The chemical problem at this site is to cover a mixed surface, built largely of β-strands, where aromatic and aliphatic side chains lie among amides, hydroxyls and lysines. A binder has to bury the nonpolar patches without leaving their polar neighbours short of partners. Our target is a DUF4251 domain-containing protein from Flavobacteriales, and our binder is an 82-residue minibinder. All structures and binding effects here come from computation, not measurement.

Target sequence: MKFYITILLVTCAIFFSKLQAQQKDLSQEMLVKFQISDGTFNGVDITPTLIEQNAYLVIYQTIGSKTLYMANFWNKNNTQSYGKIYAMEKEHIVASDENYEADLFHFQWSYSNTYDTKKGTAKVELLKVYKPQGVYFKMTIIPEDLDVLVYRGFMEGSLDLTIYDRKN

Starting binder: QVRLDGGVDEEEIRNFARFFMGNILEDEADDDADEANVTFFLFKTDKNGDRVSLRVRPKARRENGEWVLVSFEAEIIEKVPR

In silico complex, binder last:
């Protein structure tokens, strides 16, 4: 009698635990914010537009999965692109008389747009430059349609992309 | 609860919440999940020119195979004068 009651109670507890596990918490952490100071579109200077738009980028990470995402915001037009970062590679550049110390990241960005619901992919080159006044960046975004964006500015936040490892 | 002040537009934040949760959940949600909570951060300039950091917490439910925004919480967690 007690044995069957114990089995029933354990079975019920398993069902309740399974029902609770169906809810997912996908909290994201901001790893780095890119303050854009200037940029180009297909070689044409678009800095006044970027300033008017209060344009910026952010890299996020989902806490549990460690998946990286990047968002590019153009706030006045409520235009943004958002999506997953993958295939990241890093090269360290040693300081010299002619160059600051830097890290060069290459990654792919699979994004969706708010304004046309299209999905796209881009190759991204991110140069992270260590200067005395702060961490400078240059980001080149090369989408499949070859409408190349170049952003420059400063990186903000506590994020260190050097700890991301794609070996897993 | 929405705790916004200083000229941040709630409807704009709701649109961001819908867009971001849809993208995250499409990639990250388990196949058998039918409810989800998402937390993400936005950085905007308010009407006074101050930079604000927002924490946004949408709740979503899967309906007919698609994630739908049920509700969201948003709050300013940092404001930096220009």

In the starting model, the binder's first helix lies across target F73, Q80 and Y82, while its second strand pairs backbone to backbone with the target strand from K24 to Q28. Each mutant is made from, and compared with, the best design so far, which we call the parent sequence. Mutations always refer to the binder.

## Mutant 1: positions 16 and 30

If F16->G + D30->P is made, binding to the target is likely to be far poorer. In the parent, F16 in the first helix rests against target F73 and Q80, and loop residue D30 forms a salt bridge with target K24. The mutant cannot be placed reliably on the target. Glycine tends to destabilize a helix and proline constrains a loop, so either could be responsible. The parent sequence stays.

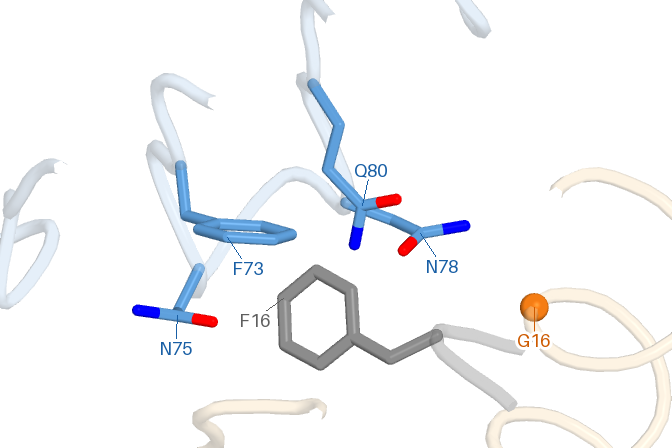
F16->G near target F73, N75, N78 and Q80, with the old side chain gray, the new one orange and target residues blue. Only one of the repeated predictions is pictured each time, with dashes for its possible hydrogen bonds; only those that persist from model to model count as bonds in the text.

## Mutant 2: position 40

For the F40->L variant, the interface is predicted to bind far worse. F40, in the second strand, only grazes target Q28, yet with leucine no dependable binding geometry emerges. So faint a contact does not explain the loss; perhaps the ring supports the binder's own fold. We keep phenylalanine.

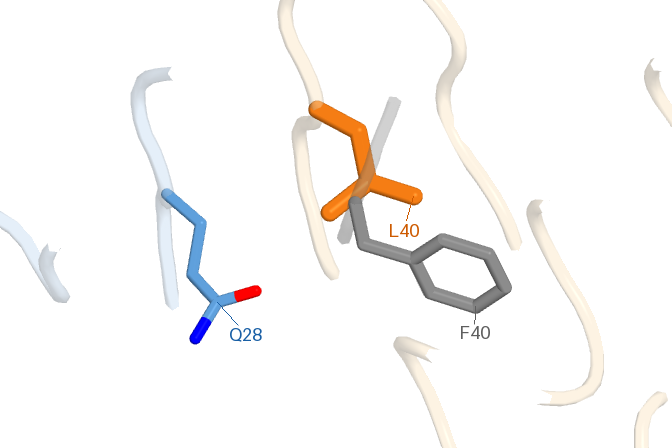
F40->L beside target Q28.

## Mutant 3: positions 26 and 28

Assuming the binder acquires E26->F + E28->M, the complex is expected to be less stable. Both positions lie in the first helix. E26 pairs with target K119, while E28 lies against target L26 and hydrogen-bonds to target T62, S65 and Y69. The mutant's placement is uncertain. Methionine is a poor partner for that cluster of hydroxyls, a plausible cause, though the mutations are not separated. Neither is kept.

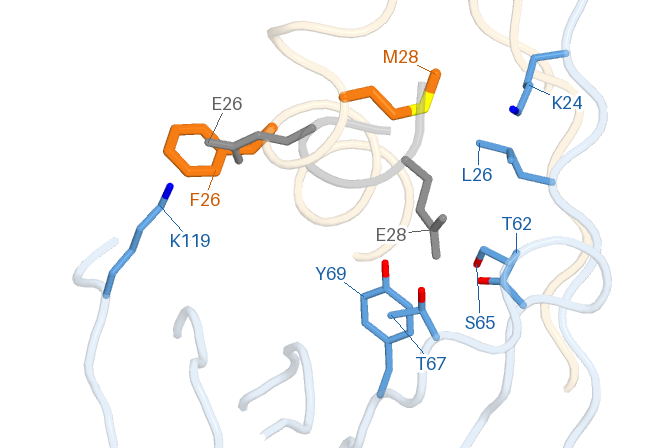
E26->F + E28->M laid onto the parent's pose, with target K24, L26, T62, S65, T67, Y69 and K119.

## Mutant 4: position 57

If R57->K is made, binding is likely to be better. Neither side chain at this third-strand position makes a lasting contact with the target. Elsewhere, binder F20 gains contact with target A71, and binder R51 no longer sits near the like charge of target K33. Any benefit seems indirect, and the contacts do not show how it arises. This mutant becomes the parent sequence.

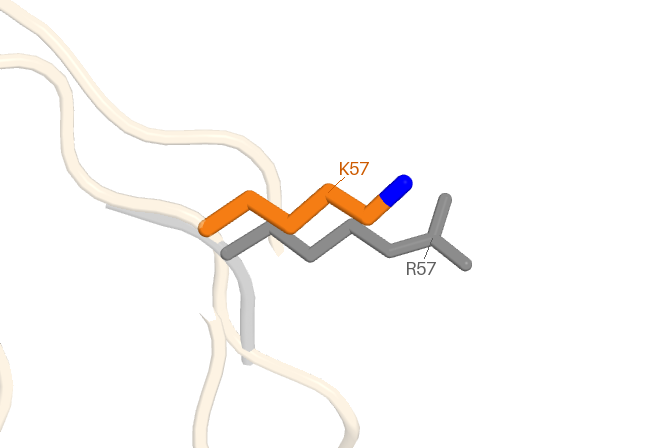
R57->K, with no target residue near enough to be drawn.

## Mutant 5: positions 36 and 38

For the A36->Q + V38->F variant, the modelled interface binds worse. In the second strand, A36 touches target K24 and V38 brushes target L26. Both larger replacements press against L26, and the binder shifts: its F19 leaves target N113 and T114 and meets A71, F73 and Q80. Added bulk along the paired strand may push the helix out of position. The parent is retained.

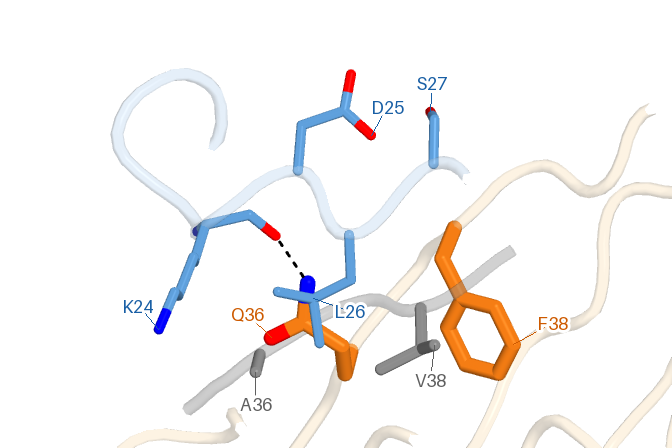
A36->Q + V38->F along target K24, D25, L26 and S27.

## Mutant 6: positions 29 and 43

With A29->I + F43->L, the complex is expected to be much less stable. Loop residue A29 lies at the fringe of target K24 and L26. F43, in the second strand, covers target M30, K33, Y56 and V58. No trustworthy pose is found for the mutant. Isoleucine may crowd the loop, or leucine may fit the patch badly; we cannot tell which. Both are discarded.

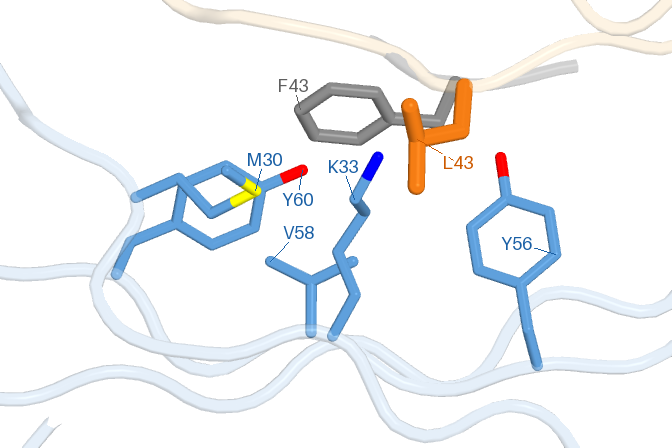
F43->L laid onto the parent's pose, among target M30, K33, Y56, V58 and Y60.

## Mutant 7: positions 16 and 33

If F16->Q + A33->D is made, binding is likely to be far better. In this parent, F16 simply leans on target Q80; glutamine keeps that contact and adds a hydrogen bond, amide to amide. In the loop, A33 has no regular partner, whereas aspartate settles against target K24, where a negative charge should be welcome. Binder K44 also gains a hydrogen bond to target N78, although some aromatic contacts of the helix are lost. The credit cannot be divided, and both mutations enter the parent sequence.

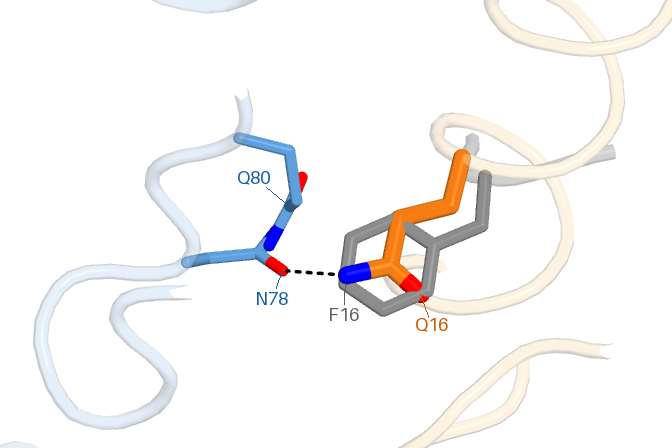
F16->Q beside target N78 and Q80.

## Mutant 8: position 37

For the N37->L variant, the interface is predicted to bind far worse. N37 pairs through its backbone with target K24 and L26, and also hydrogen-bonds to target D25. Leucine preserves that backbone pairing and touches target Q23, but cannot bond to D25. Nearby, binder T39 loses its backbone bond to target L26. The amide probably helps fasten the two strands together, and it stays.

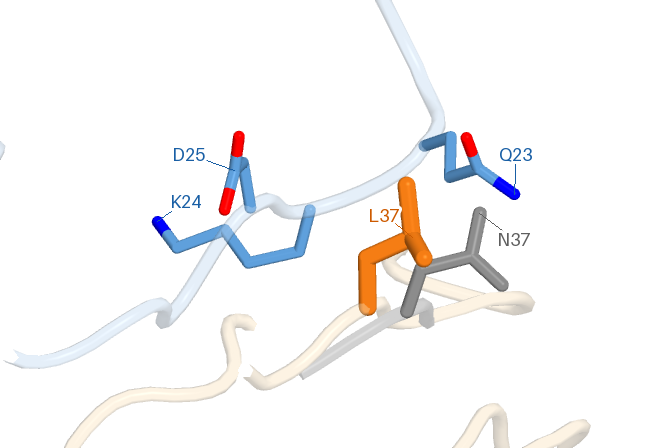
N37->L near target Q23, K24 and D25.

## Mutant 9: positions 26 and 30

Assuming the binder acquires E26->R + D30->E, the complex should be about as stable as before, by prediction. E26 is only marginally in contact with target K119 in this parent, and arginine puts a like charge there. E30 scarcely reaches target K24, with which D30 forms a salt bridge. Neither charge pairing appears decisive, perhaps because water screens them. The parent is unchanged.

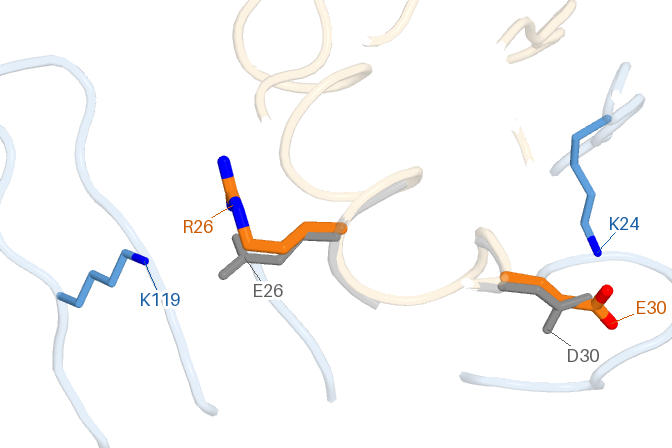
E26->R + D30->E with target K119 and K24.

## Mutant 10: position 51

If R51->H is made, binding is likely to be poorer. From the third strand, arginine hydrogen-bonds to target Q35 and N54 and lies along target Y56. Histidine retains only the bond to N54, presumably because it is too short to span these partners. Arginine stays.

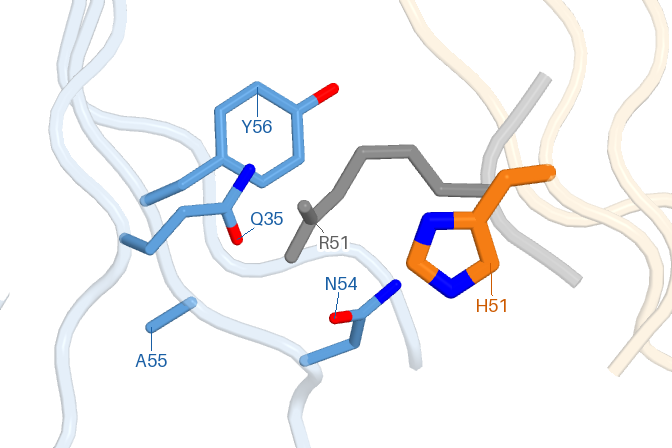
R51->H near target Q35, N54, A55 and Y56.

## Mutant 11: positions 40 and 78

For the F40->N + E78->K variant, the computed interface binds worse. N40 makes more contact than the ring does, hydrogen-bonding to target Q28 and touching target Y60. However, reversing the charge at 78, in the fourth strand, removes a salt bridge to target K33, and binder T39 loses a backbone bond to target L26. Either mutation could account for the decline, and neither is carried forward.

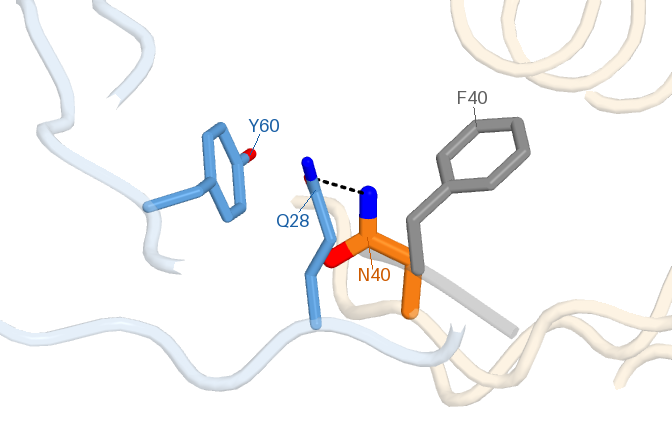
F40->N beside target Q28 and Y60.

## Mutant 12: position 82

With R82->P, the predicted complex is about as stable as before. The binder's last residue just skims target I51, and proline has no consistent contact. A chain end so loosely engaged probably has little to lose. The parent sequence stands.

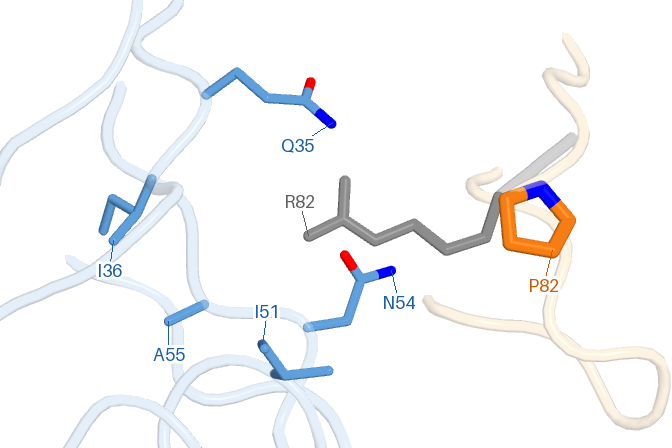
R82->P near target Q35, I36, I51, N54 and A55.

## Mutant 13: positions 19 and 82

If F19->N + R82->Q is made, binding is likely to be far poorer. F19, in the first helix, spreads over target S112, N113 and T114, while the smaller asparagine reaches only T114. Q82 gives up the faint contact with target I51, and binder K44 and R51 lose hydrogen bonds to target N78 and Q35, respectively. Since position 82 tolerates proline, loss of the ring is the likelier cause. Both mutations are dropped.

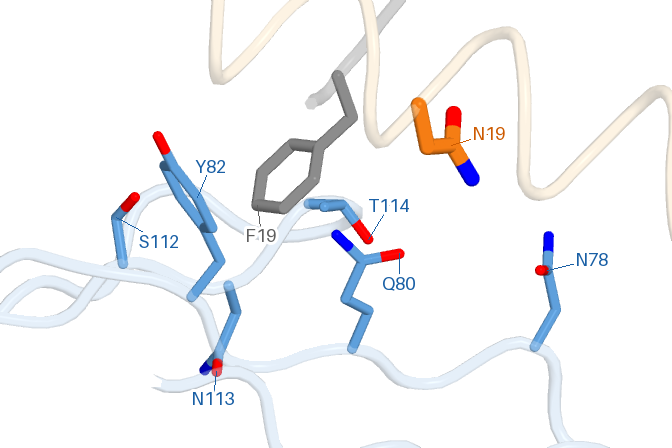
F19->N among target N78, Q80, Y82, S112, N113 and T114.

## Mutant 14: positions 43 and 53

For the F43->I + S53->T variant, the interface is predicted to bind better. I43 keeps the ring's contacts with target Y56, V58 and F73 but releases target M30. T53, in the third strand, picks up M30, where serine has no lasting contact, and binder F19 regains target Y82. Both new residues are β-branched, which suits strands, and they appear to share the nonpolar patch between them. Together they become part of the parent sequence.

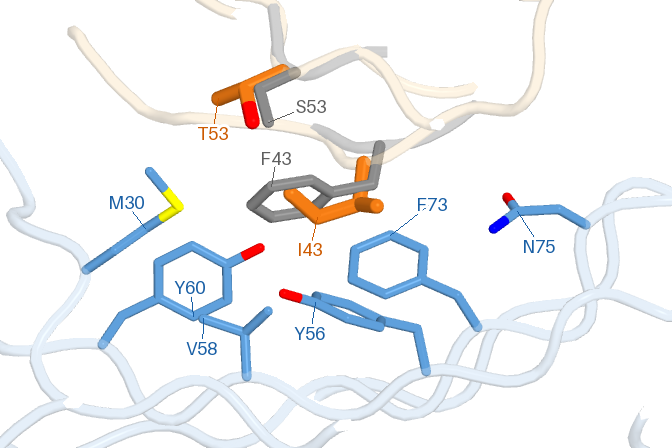
F43->I + S53->T near target M30, Y56, V58, Y60, F73 and N75.

## Mutant 15: positions 36 and 43

Assuming the binder acquires A36->R + I43->M, the complex is expected to be much less stable. R36 hydrogen-bonds to the backbone of target K24 and touches target L26, but binder D30 and D33 both lose hold of that lysine. M43 contacts target K33 and Y56, abandoning V58 and F73. A bulky cation beside K24 and poorer coverage of the nonpolar patch may both contribute. We keep the parent.

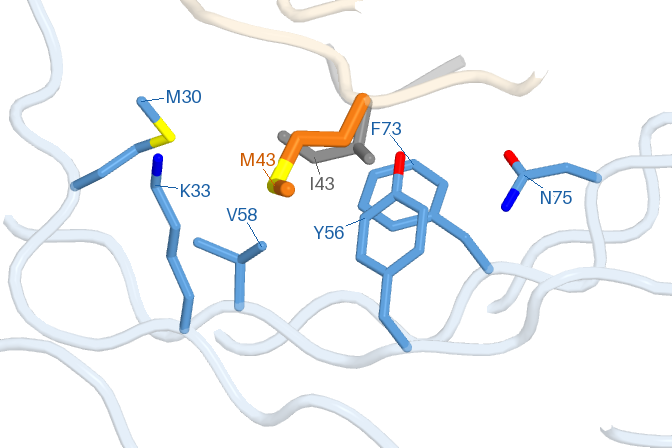
I43->M among target M30, K33, Y56, V58, F73 and N75.

## Mutant 16: positions 20 and 45

If F20->Q + T45->Q is made, binding is likely to be comparable. F20, in the first helix, nestles among target A71, F73, Q80 and Y82. Glutamine keeps Y82 and hydrogen-bonds to Q80. In the second strand, Q45 merely touches target N54, to which threonine hydrogen-bonds. Gains and losses may cancel, and the parent remains.

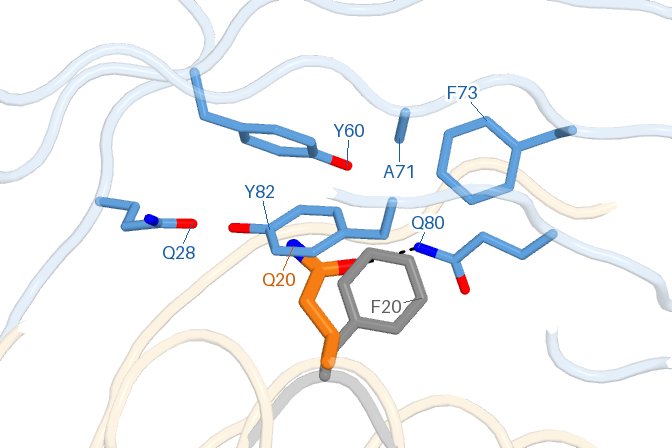
F20->Q among target Q28, Y60, A71, F73, Q80 and Y82.

## Mutant 17: position 20

For the F20->Q variant, the modelled interface binds about as well as the parent's. Glutamine again hydrogen-bonds to target Q80, here resting against target Y60 and Y82, while binder F19 replaces Q16 against Q80. The polar bond seems to compensate for the lost ring, and the similar result for mutant 16 suggests that T45->Q matters little. Phenylalanine is retained.

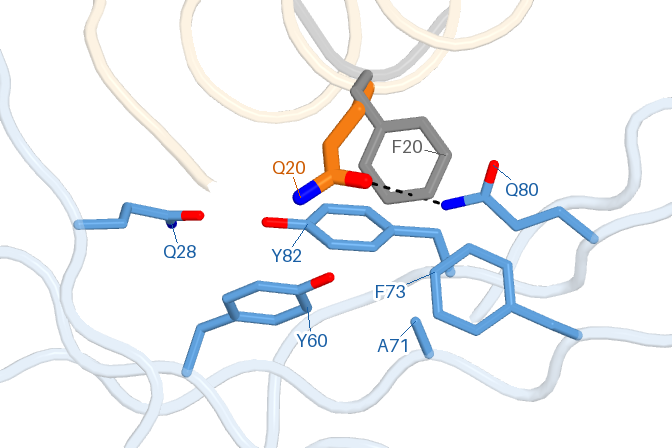
F20->Q as a single mutation, with target Q28, Y60, A71, F73, Q80 and Y82.

## What the target asks of a binder

The best design overall is mutant 14, which carries F16->Q + A33->D + F43->I + S53->T + R57->K. It is predicted to bind far better than the starting binder, and its modelled interface is well defined.

Final binder: QVRLDGGVDEEEIRNQARFFMGNILEDEADDDDDEANVTFFLIKTDKNGDRVTLRVKPKARRENGEWVLVSFEAEIIEKVPR

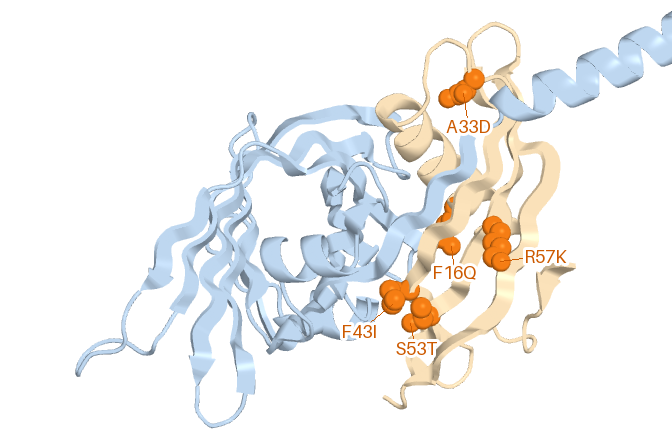
The whole final complex, with the target pale blue, the binder pale orange and the side chains that differ from the start as orange spheres.

Along the binder's helix, the predictions favor an amide at 16 for target N78 and Q80, a phenylalanine at 19 over target Y82 and S112 to T114, and a glutamate at 28 for the hydroxyls of target T62, S65 and Y69. Position 20 accepts phenylalanine or glutamine.

Along the strands, they favor intact backbone pairing through binder 35, 37 and 39, with asparagine at 37 for target D25 and small residues at 36 and 38. Isoleucine at 43 and threonine at 53 suit the patch formed by target M30, Y56, V58 and F73. Binder R51 reaches target Q35 and N54, and acidic residues at 30, 33 and 78 complement target K24 and K33. Several of these preferences rest on paired mutations and remain inferences. F40 and K57 are favored despite little or no contact with the target, while binder positions 26, 45 and 82 look more forgiving.

The changes to avoid, on these predictions, are adding bulk beside target K24 and L26, removing the ring at binder 19 or 40, shortening the side chain at 51, and putting nonpolar side chains in place of the hydrogen-bonding groups at 28 and 37.